# A nanobody against the strand face of RepA

An arginine projects from the strands of replication protein RepA, from a Thermococci archaeon, offering both a positive charge and a long stem to pack against. Around it lie a tyrosine, several valines and a number of acidic residues. Our binder is a nanobody directed at this surface. Whatever is said here about structure or binding comes from a model, with no measurement behind it.

Target sequence, possibly a single domain: MKRRRAAPREIGEIKANDVRVRLIGVVISRTGDGDLIIDDGTGQARIVGDEIPEVPLKAVVKVIGRVVQEDPPEIYAEIVKDISNINREYYKKLVKLRREVGV

Starting nanobody: DVQLQESGGGLVQAGGSLRLSCAASGSFREFDVMGWWRQAPGKEREFVARILRSGRTGLADSVKGRFTISIDSAENTLALQMNRLKPEDTAVYYCFAFAKRDYWGQGTQVTVSS

Co-folded model of the target and the binder:
Amino acid sequence: MKRRRAAPREIGEIKANDVRVRLIGVVISRTGDGDLIIDDGTGQARIVGDEIPEVPLKAVVKVIGRVVQEDPPEIYAEIVKDISNINREYYKKLVKLRREVGV
Amino acid sequence: DVQLQESGGGLVQAGGSLRLSCAASGSFREFDVMGWWRQAPGKEREFVARILRSGRTGLADSVKGRFTISIDSAENTLALQMNRLKPEDTAVYYCFAFAKRDYWGQGTQVTVSS
């Protein structure tokens, strides 16, 4: 069974259309309600859901979910996965890219 | 297949109130997120409010303190209570619900006269 793939997105390019998206970003905050705030260098997004797993601050996460709000971005998470250990080279490239474009 | 139908729109003077309802043909317990978007003529659609299955709510900054979103379990309806309405709240209001599939209503017009 093939699921429709979530579109890879930078947070800054999330649009008004109802799209399942895949985001990768760094956890910069947790709210009192358990939501995550992630930052990918292009923006910050709030990750909501009823069963968000506990991930540490500064973890790199992959989020697959449905766009609830485009501005400020809010995503209802279907999947939140801590990928810090698996994708260290990707994370390093993301950080380096941010510095080179002045964000 | 689930259908969503909005009601409760209309014409109201600034400072007034309206209560929108969204009825679903299925149980609201099956939805992960429910909420409201709005669109004024010539503008992009705008998020208004959402409620999670757990009951946690979120509202756009432009409506915080004036609007309240809730579920009426007895009537199986999603409600948006809109108070202290302003002319800039004039729009077509759409109900949405996310589950395994996404569902949208047809929209209900809200017009706020100055």

Numbering runs sequentially along each chain, without an antibody scheme. At the outset, the nanobody's CDR3 lies by target R66, CDR1 rests on Y76, CDR2 reaches toward D33, D35 and D50, and framework aromatics sit near V68. Each step makes substitutions in the nanobody and is compared with the working design, the best so far.

## CDR3 beside R66

Step 1 combines A99->Q and D102->K. A99 hydrogen-bonds to target R66 through its backbone, while D102 forms a salt bridge with R66 and sits near the like charge of target D18. As a predicted binder the variant is about level, and it is not kept. Q99 preserves the backbone bond, and K102 finds target V68 and E70 in a shifted pose. Framework F47 loses its packing, so gains and losses may cancel.

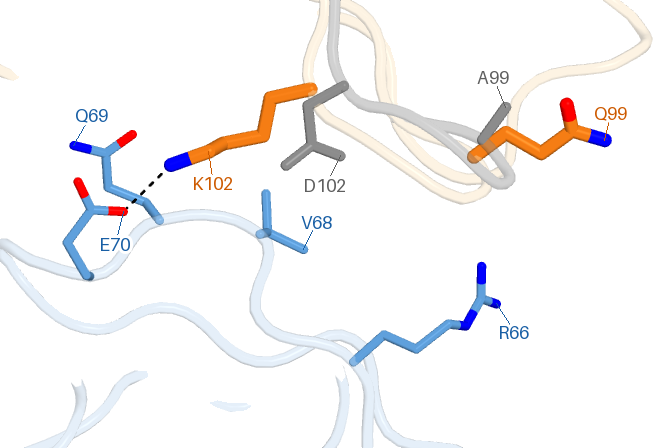
A99->Q and D102->K near target R66, V68 and E70, with old side chains gray, new ones orange and target residues blue. Each close-up shows one of several predicted models, with close polar atoms joined by dashes; only those that persist from model to model count as bonds in the text.

Step 2 pairs A99->R with R101->L. A99 has its backbone bond to R66, and R101 has no lasting contact. The result is a much better predicted binder and becomes the working design. R99 holds no steady contact, but L101 packs on target K2, and the nanobody's L52 and R53 now engage target D50. Removing a positive charge near the target's basic N-terminus may help, though neither substitution is tested alone.

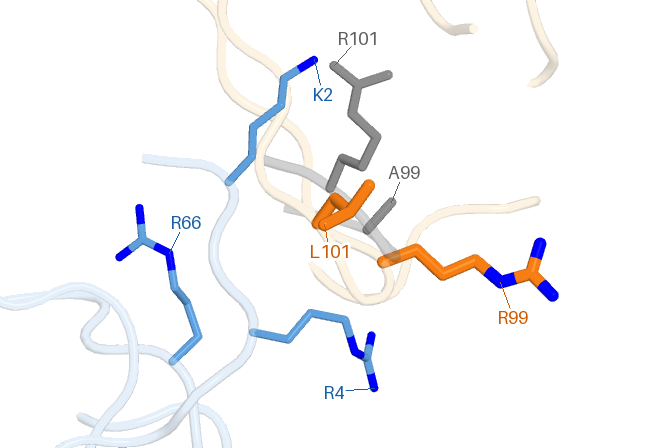
A99->R and R101->L with target K2, R4 and R66.

## The middle of the strand face

In step 3, R50->H and R53->S alter CDR2. R50 packs on target V68 and forms a salt bridge with E74, while R53 bonds to target D50 through its backbone. This is a far poorer predicted binder, and the model cannot place it reliably. Histidine is shorter than arginine and mostly uncharged, so losing the E74 bridge is a plausible cause, but S53 may contribute.

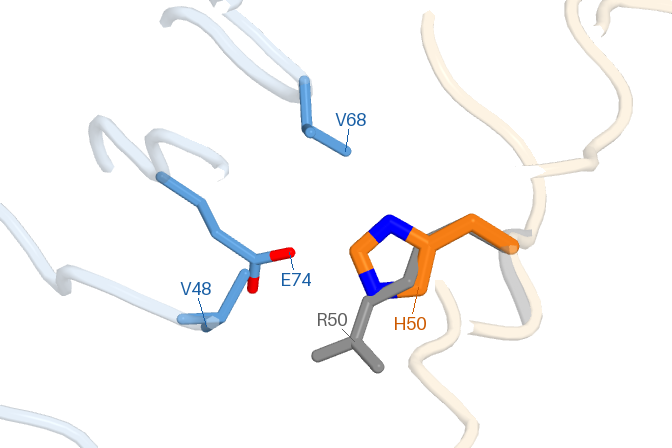
R50->H with target V48, V68 and E74.

Step 4 makes F98->L, where the CDR3 ring packs on target R66, Y76 and E78. The leucine variant is a much poorer predicted binder, with no dependable pose. Hydrophobicity alone seems insufficient here: a flat ring can probably cover these side chains in a way that a smaller, branched group cannot.

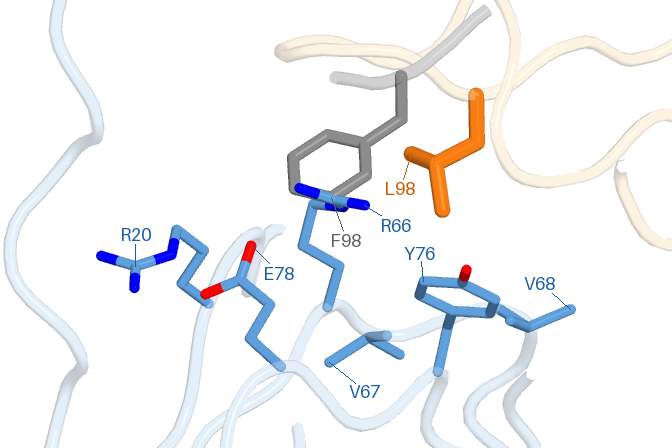
F98->L among target R66, Y76 and E78.

Step 5 joins F98->Y to D102->K, changing that same ring and an aspartate that packs and pairs with target R66. Again we get a far poorer predicted binder with no settled placement. Lysine would put like charges together, but step 1 tolerated it in another background, so the cause remains uncertain.

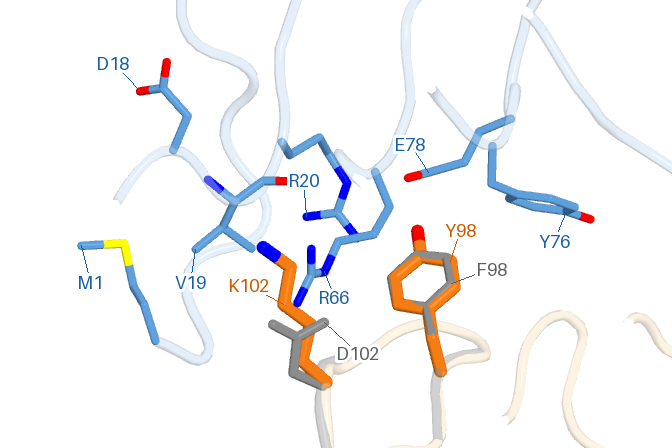
F98->Y and D102->K near target D18, R66, Y76 and E78.

## The acidic loops around D33 and D50

Step 6 is S54->V. The serine hydrogen-bonds to target D50 through both backbone and side chain. Valine makes a much poorer predicted binder. It only grazes D50, and the neighboring L52 and R53 lose their hold on that residue too. A side chain branched so near the backbone may disturb the fit of this whole CDR2 turn.

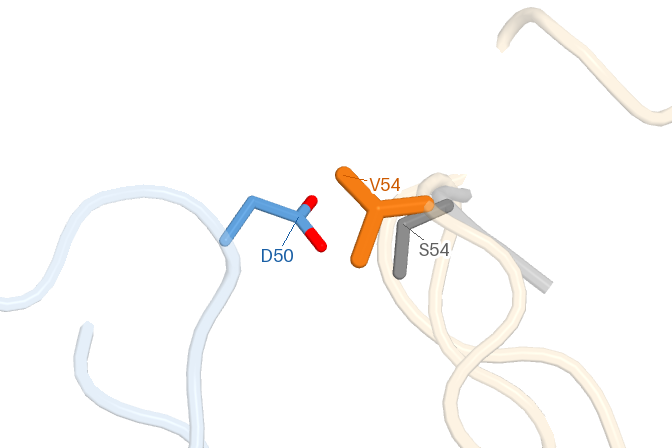
S54->V beside target D50.

Step 7 introduces D32->L and R56->F. D32 packs on target Y76, and R56 bridges target D35 and D50, packs on D33, and bonds to the backbone of D33 and G49. The pair yields a far poorer predicted binder whose position is unresolved. Phenylalanine can supply none of those polar interactions, making it the likelier cause, although L32 is not cleared.

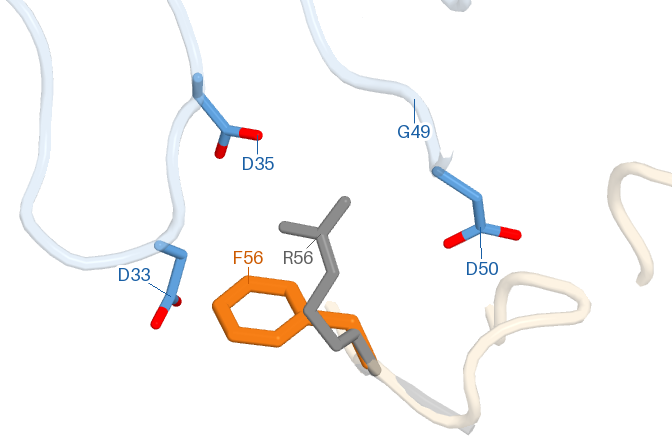
R56->F with target D33, D35, G49 and D50.

Step 8 tries R53->M, at a residue whose only contact is a backbone bond to target D50. The variant is a much poorer predicted binder and has no trustworthy pose. Methionine could make the same bond, so the contacts do not explain this result.

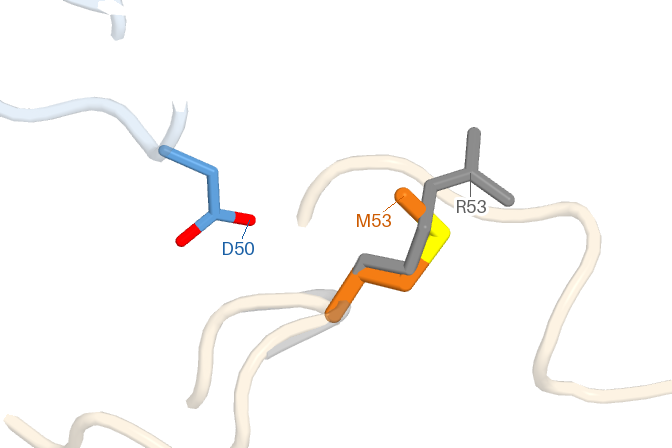
R53->M near target D50.

## Partners of E78, E74 and the N-terminus

Step 9 combines F98->Y with K100->Y. F98 lies on target R66, Y76 and E78, while K100 touches nothing consistently. This variant is a better predicted binder, and both substitutions are carried forward. Y98 packs on R66 and E78 and adds a hydrogen bond to E78, whereas Y100 has no steady partner. The new bond is an attractive explanation, but removing a lysine near the basic N-terminus could also matter.

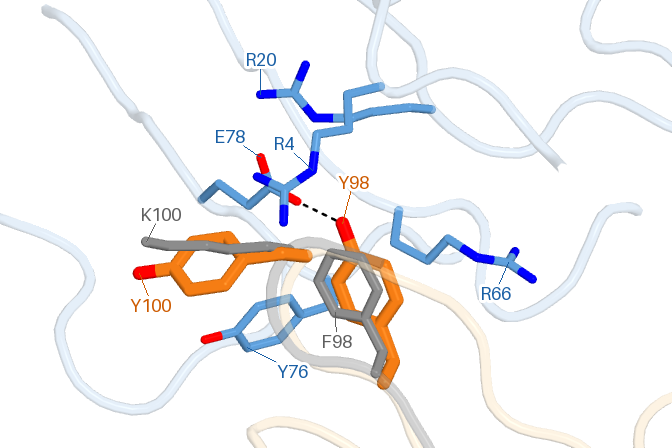
F98->Y and K100->Y with target R4, R66, Y76 and E78.

Step 10 makes R50->P and Y98->F. R50 packs on target V68 and pairs with E74, though it also lies near the positive R46, and Y98 bonds to E78. Out comes a far poorer predicted binder that the model cannot position with confidence. Earlier designs accommodated F98, so suspicion falls on proline, which removes the salt bridge and may distort the backbone.

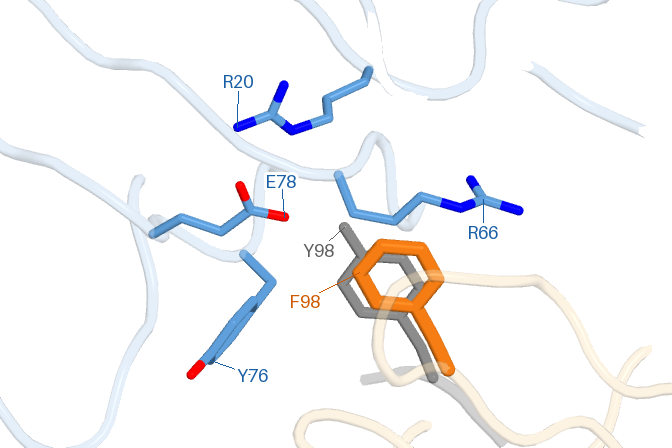
Y98->F with target R66, Y76 and E78.

In step 11, Y100->D accompanies D102->N. Y100 has no stable contact, and D102 forms a salt bridge with target R66. The variant is a much poorer predicted binder, without a reliable pose. Asparagine keeps aspartate's shape but lacks its charge, which may matter beside R66. The effect of D100 cannot be separated from this.

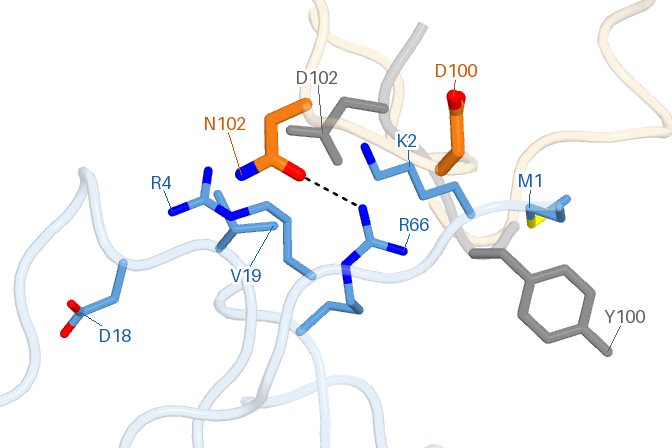
Y100->D and D102->N near target K2, R4 and R66.

Step 12 couples R56->K with L101->P. R56 ties together target D33, D35, G49 and D50, while L101 just brushes target K2. Together they give a far poorer predicted binder with no clear placement. Lysine retains the charge but lacks arginine's broad array of hydrogen-bond donors, and proline may reshape CDR3. Either could be responsible.

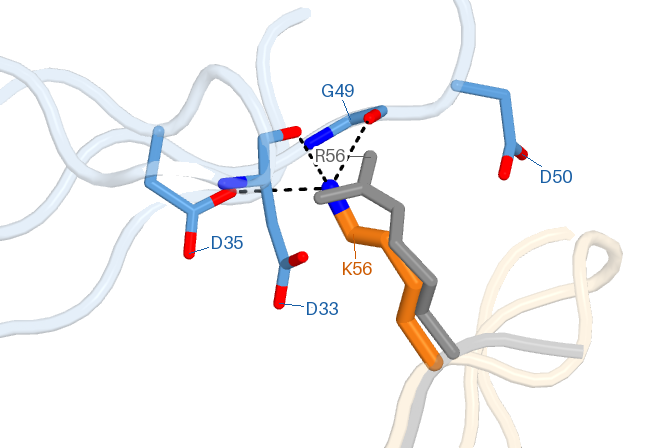
R56->K with target D33, D35, G49 and D50.

## The patch around Y76

Step 13 is V33->L, at a CDR1 residue that packs on target Y76. Leucine gives a better predicted binder and enters the working design. L33 keeps Y76 and also reaches target V68. Because this substitution is made alone, it earns the credit, probably by filling more of the hydrophobic space between those two residues.

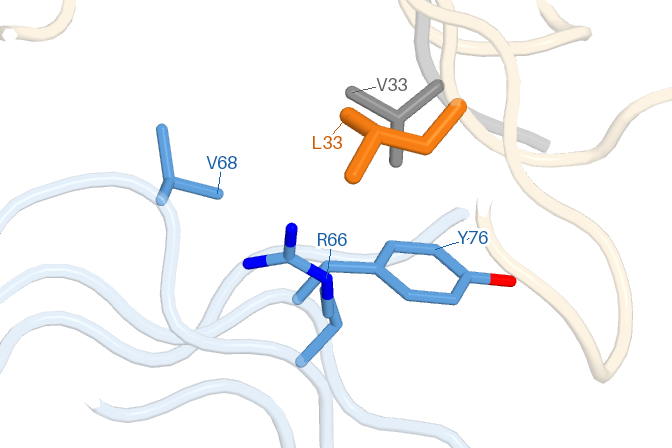
V33->L with target R66, V68 and Y76.

Step 14 makes Y98->R, replacing a ring that packs on target R66, Y76 and E78 and hydrogen-bonds to E78. The arginine variant is a much poorer predicted binder, and its pose is uncertain. It might pair with E78, but it would bring positive charge up against R66. Like leucine in step 4, it also lacks the aromatic ring this position seems to need.

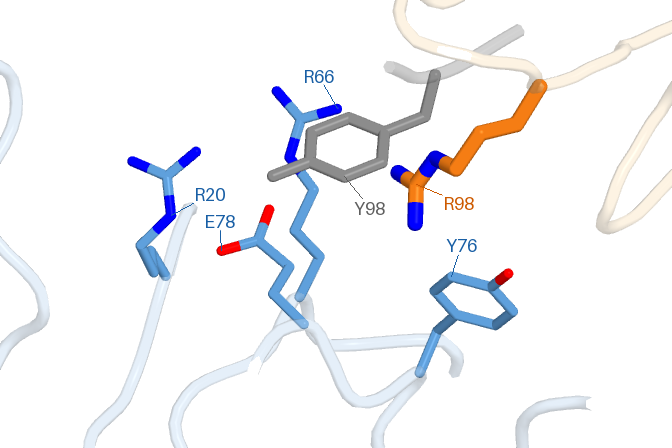
Y98->R among target R20, R66, Y76 and E78.

Step 15 brings together D32->E and Y100->F. D32 packs on target Y76, and Y100 by now packs on target R3. The variant is a comparable predicted binder, so the working design stands. E32 adds a hydrogen bond to Y76, while F100 hardly reaches R3. These small changes may offset each other, or both may matter little.

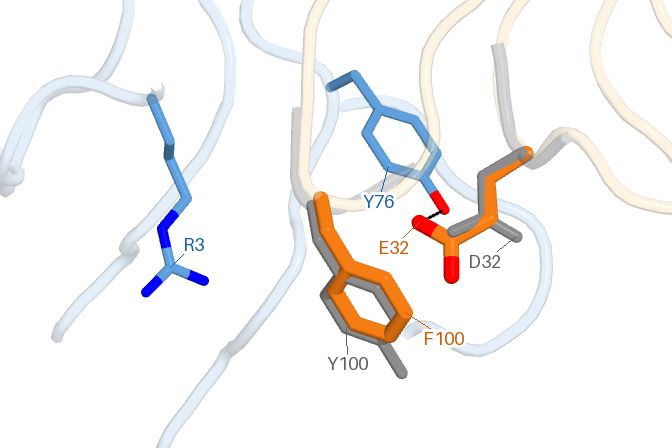
D32->E and Y100->F with target Y76 and R3.

## CDR2 and its CDR1 neighbors

Step 16 tests R50->T, where the arginine now packs on target V48 and still pairs with E74. Threonine produces a far poorer predicted binder with no convincing pose. This single substitution shows that R50 matters in its own right. Like histidine and proline, threonine presumably lacks the reach and charge to engage E74.

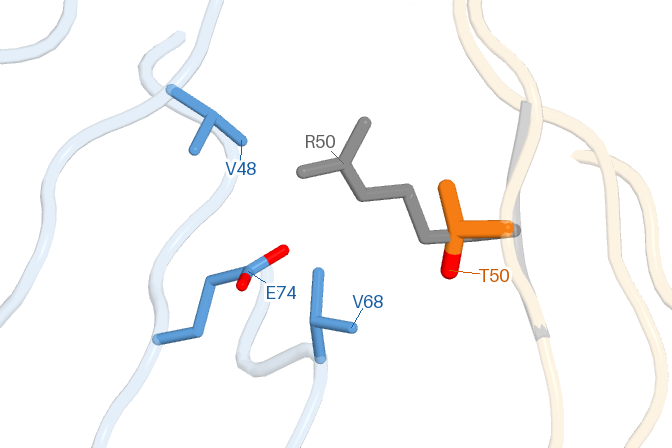
R50->T with target V48, V68 and E74.

Step 17 is S54->K, replacing a serine that packs on target D50 and bonds to it through backbone and side chain. The variant is neither a better nor a poorer predicted binder, and it is set aside. K54 retains the backbone bond and packing, although the nanobody's R56 loses its bridge to D50. The hydroxyl thus appears dispensable, and valine's trouble in step 6 may lie in its branching or lack of polarity.

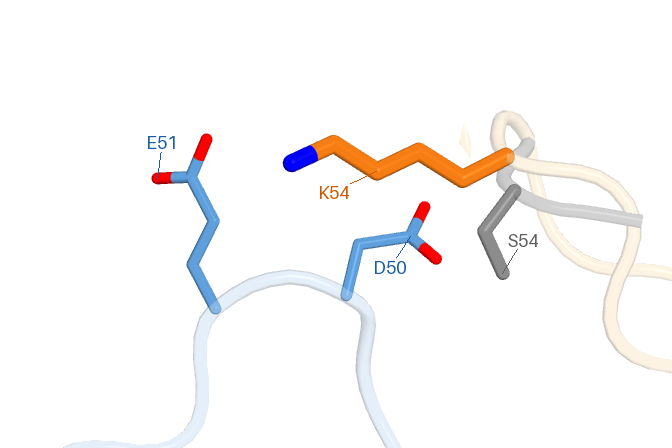
S54->K beside target D50 and E51.

Step 18 pairs R53->H with Y103->I. R53 has its backbone bond to target D50, and Y103 lightly touches target M1. This is a roughly equal predicted binder and is not adopted. H53 preserves the bond, and I103 has no regular contact. Position 53 apparently need not be arginine, though the contacts do not reveal why histidine is tolerated and methionine is not.

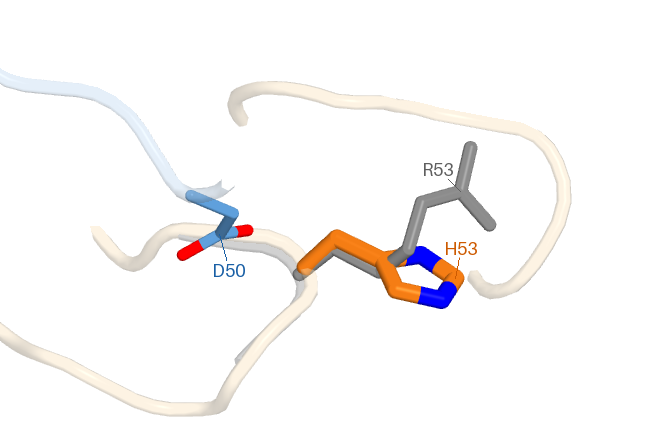
R53->H near target D50.

Step 19 makes D32->V and L33->S. Both original residues pack on target Y76, and L33 also meets V68. The combination is a much poorer predicted binder that finds no consistent placement. Serine is small and polar, so it probably leaves the hydrophobic space unfilled, but the loss of the acid at position 32 may share the blame.

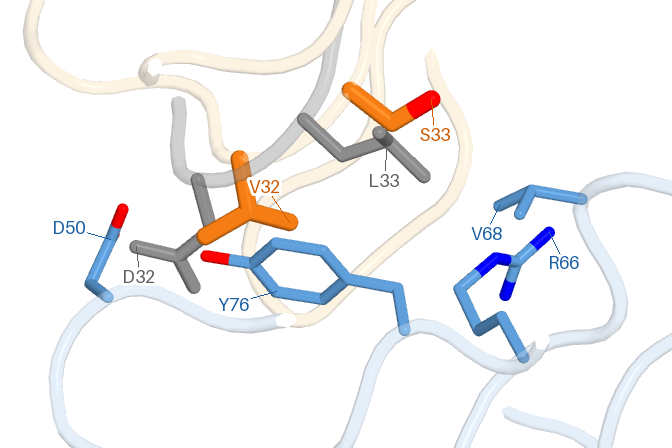
D32->V and L33->S with target R66, V68 and Y76.

## The whole interface

The best design is the one from step 13, carrying V33->L, F98->Y, A99->R, K100->Y and R101->L. It is a far better predicted binder than the starting nanobody, and its modelled interface is confident.

Final nanobody: DVQLQESGGGLVQAGGSLRLSCAASGSFREFDLMGWWRQAPGKEREFVARILRSGRTGLADSVKGRFTISIDSAENTLALQMNRLKPEDTAVYYCFAYRYLDYWGQGTQVTVSS

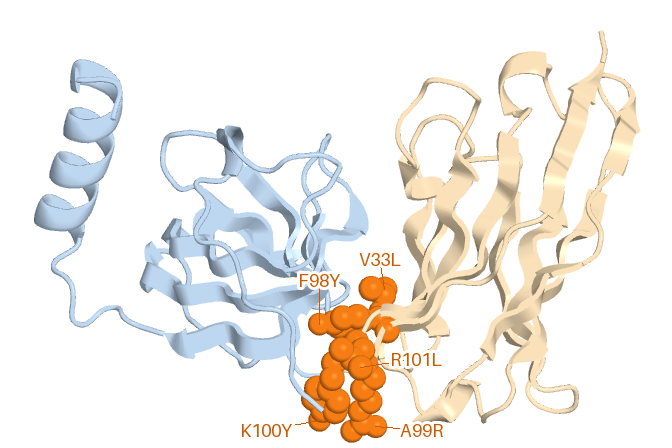
The final complex, with the target pale blue, the nanobody pale orange and side chains that differ from the start as orange spheres.

On the strands, the predictions favor an aromatic ring at nanobody position 98 against target R66, Y76 and E78, with tyrosine adding a bond to E78. They favor leucine at 33 to span target V68 and Y76, alongside framework W37 and F47 on V68. The best design also keeps acids at 32, on Y76, and at 102, paired with R66, and lays Y100 and L101 against the target's N-terminus, though these four positions are never varied alone.

On the acidic side, the predictions favor arginine at 50 for target E74 and, on evidence from paired substitutions only, at 56 for target D35 and D50. Positions 53 and 54 should keep their backbone bonds to D50, and both tolerate some polar alternatives. The changes to avoid are a nonaromatic residue at 98, shorter side chains in place of the two anchoring arginines, methionine at 53 and valine at 54.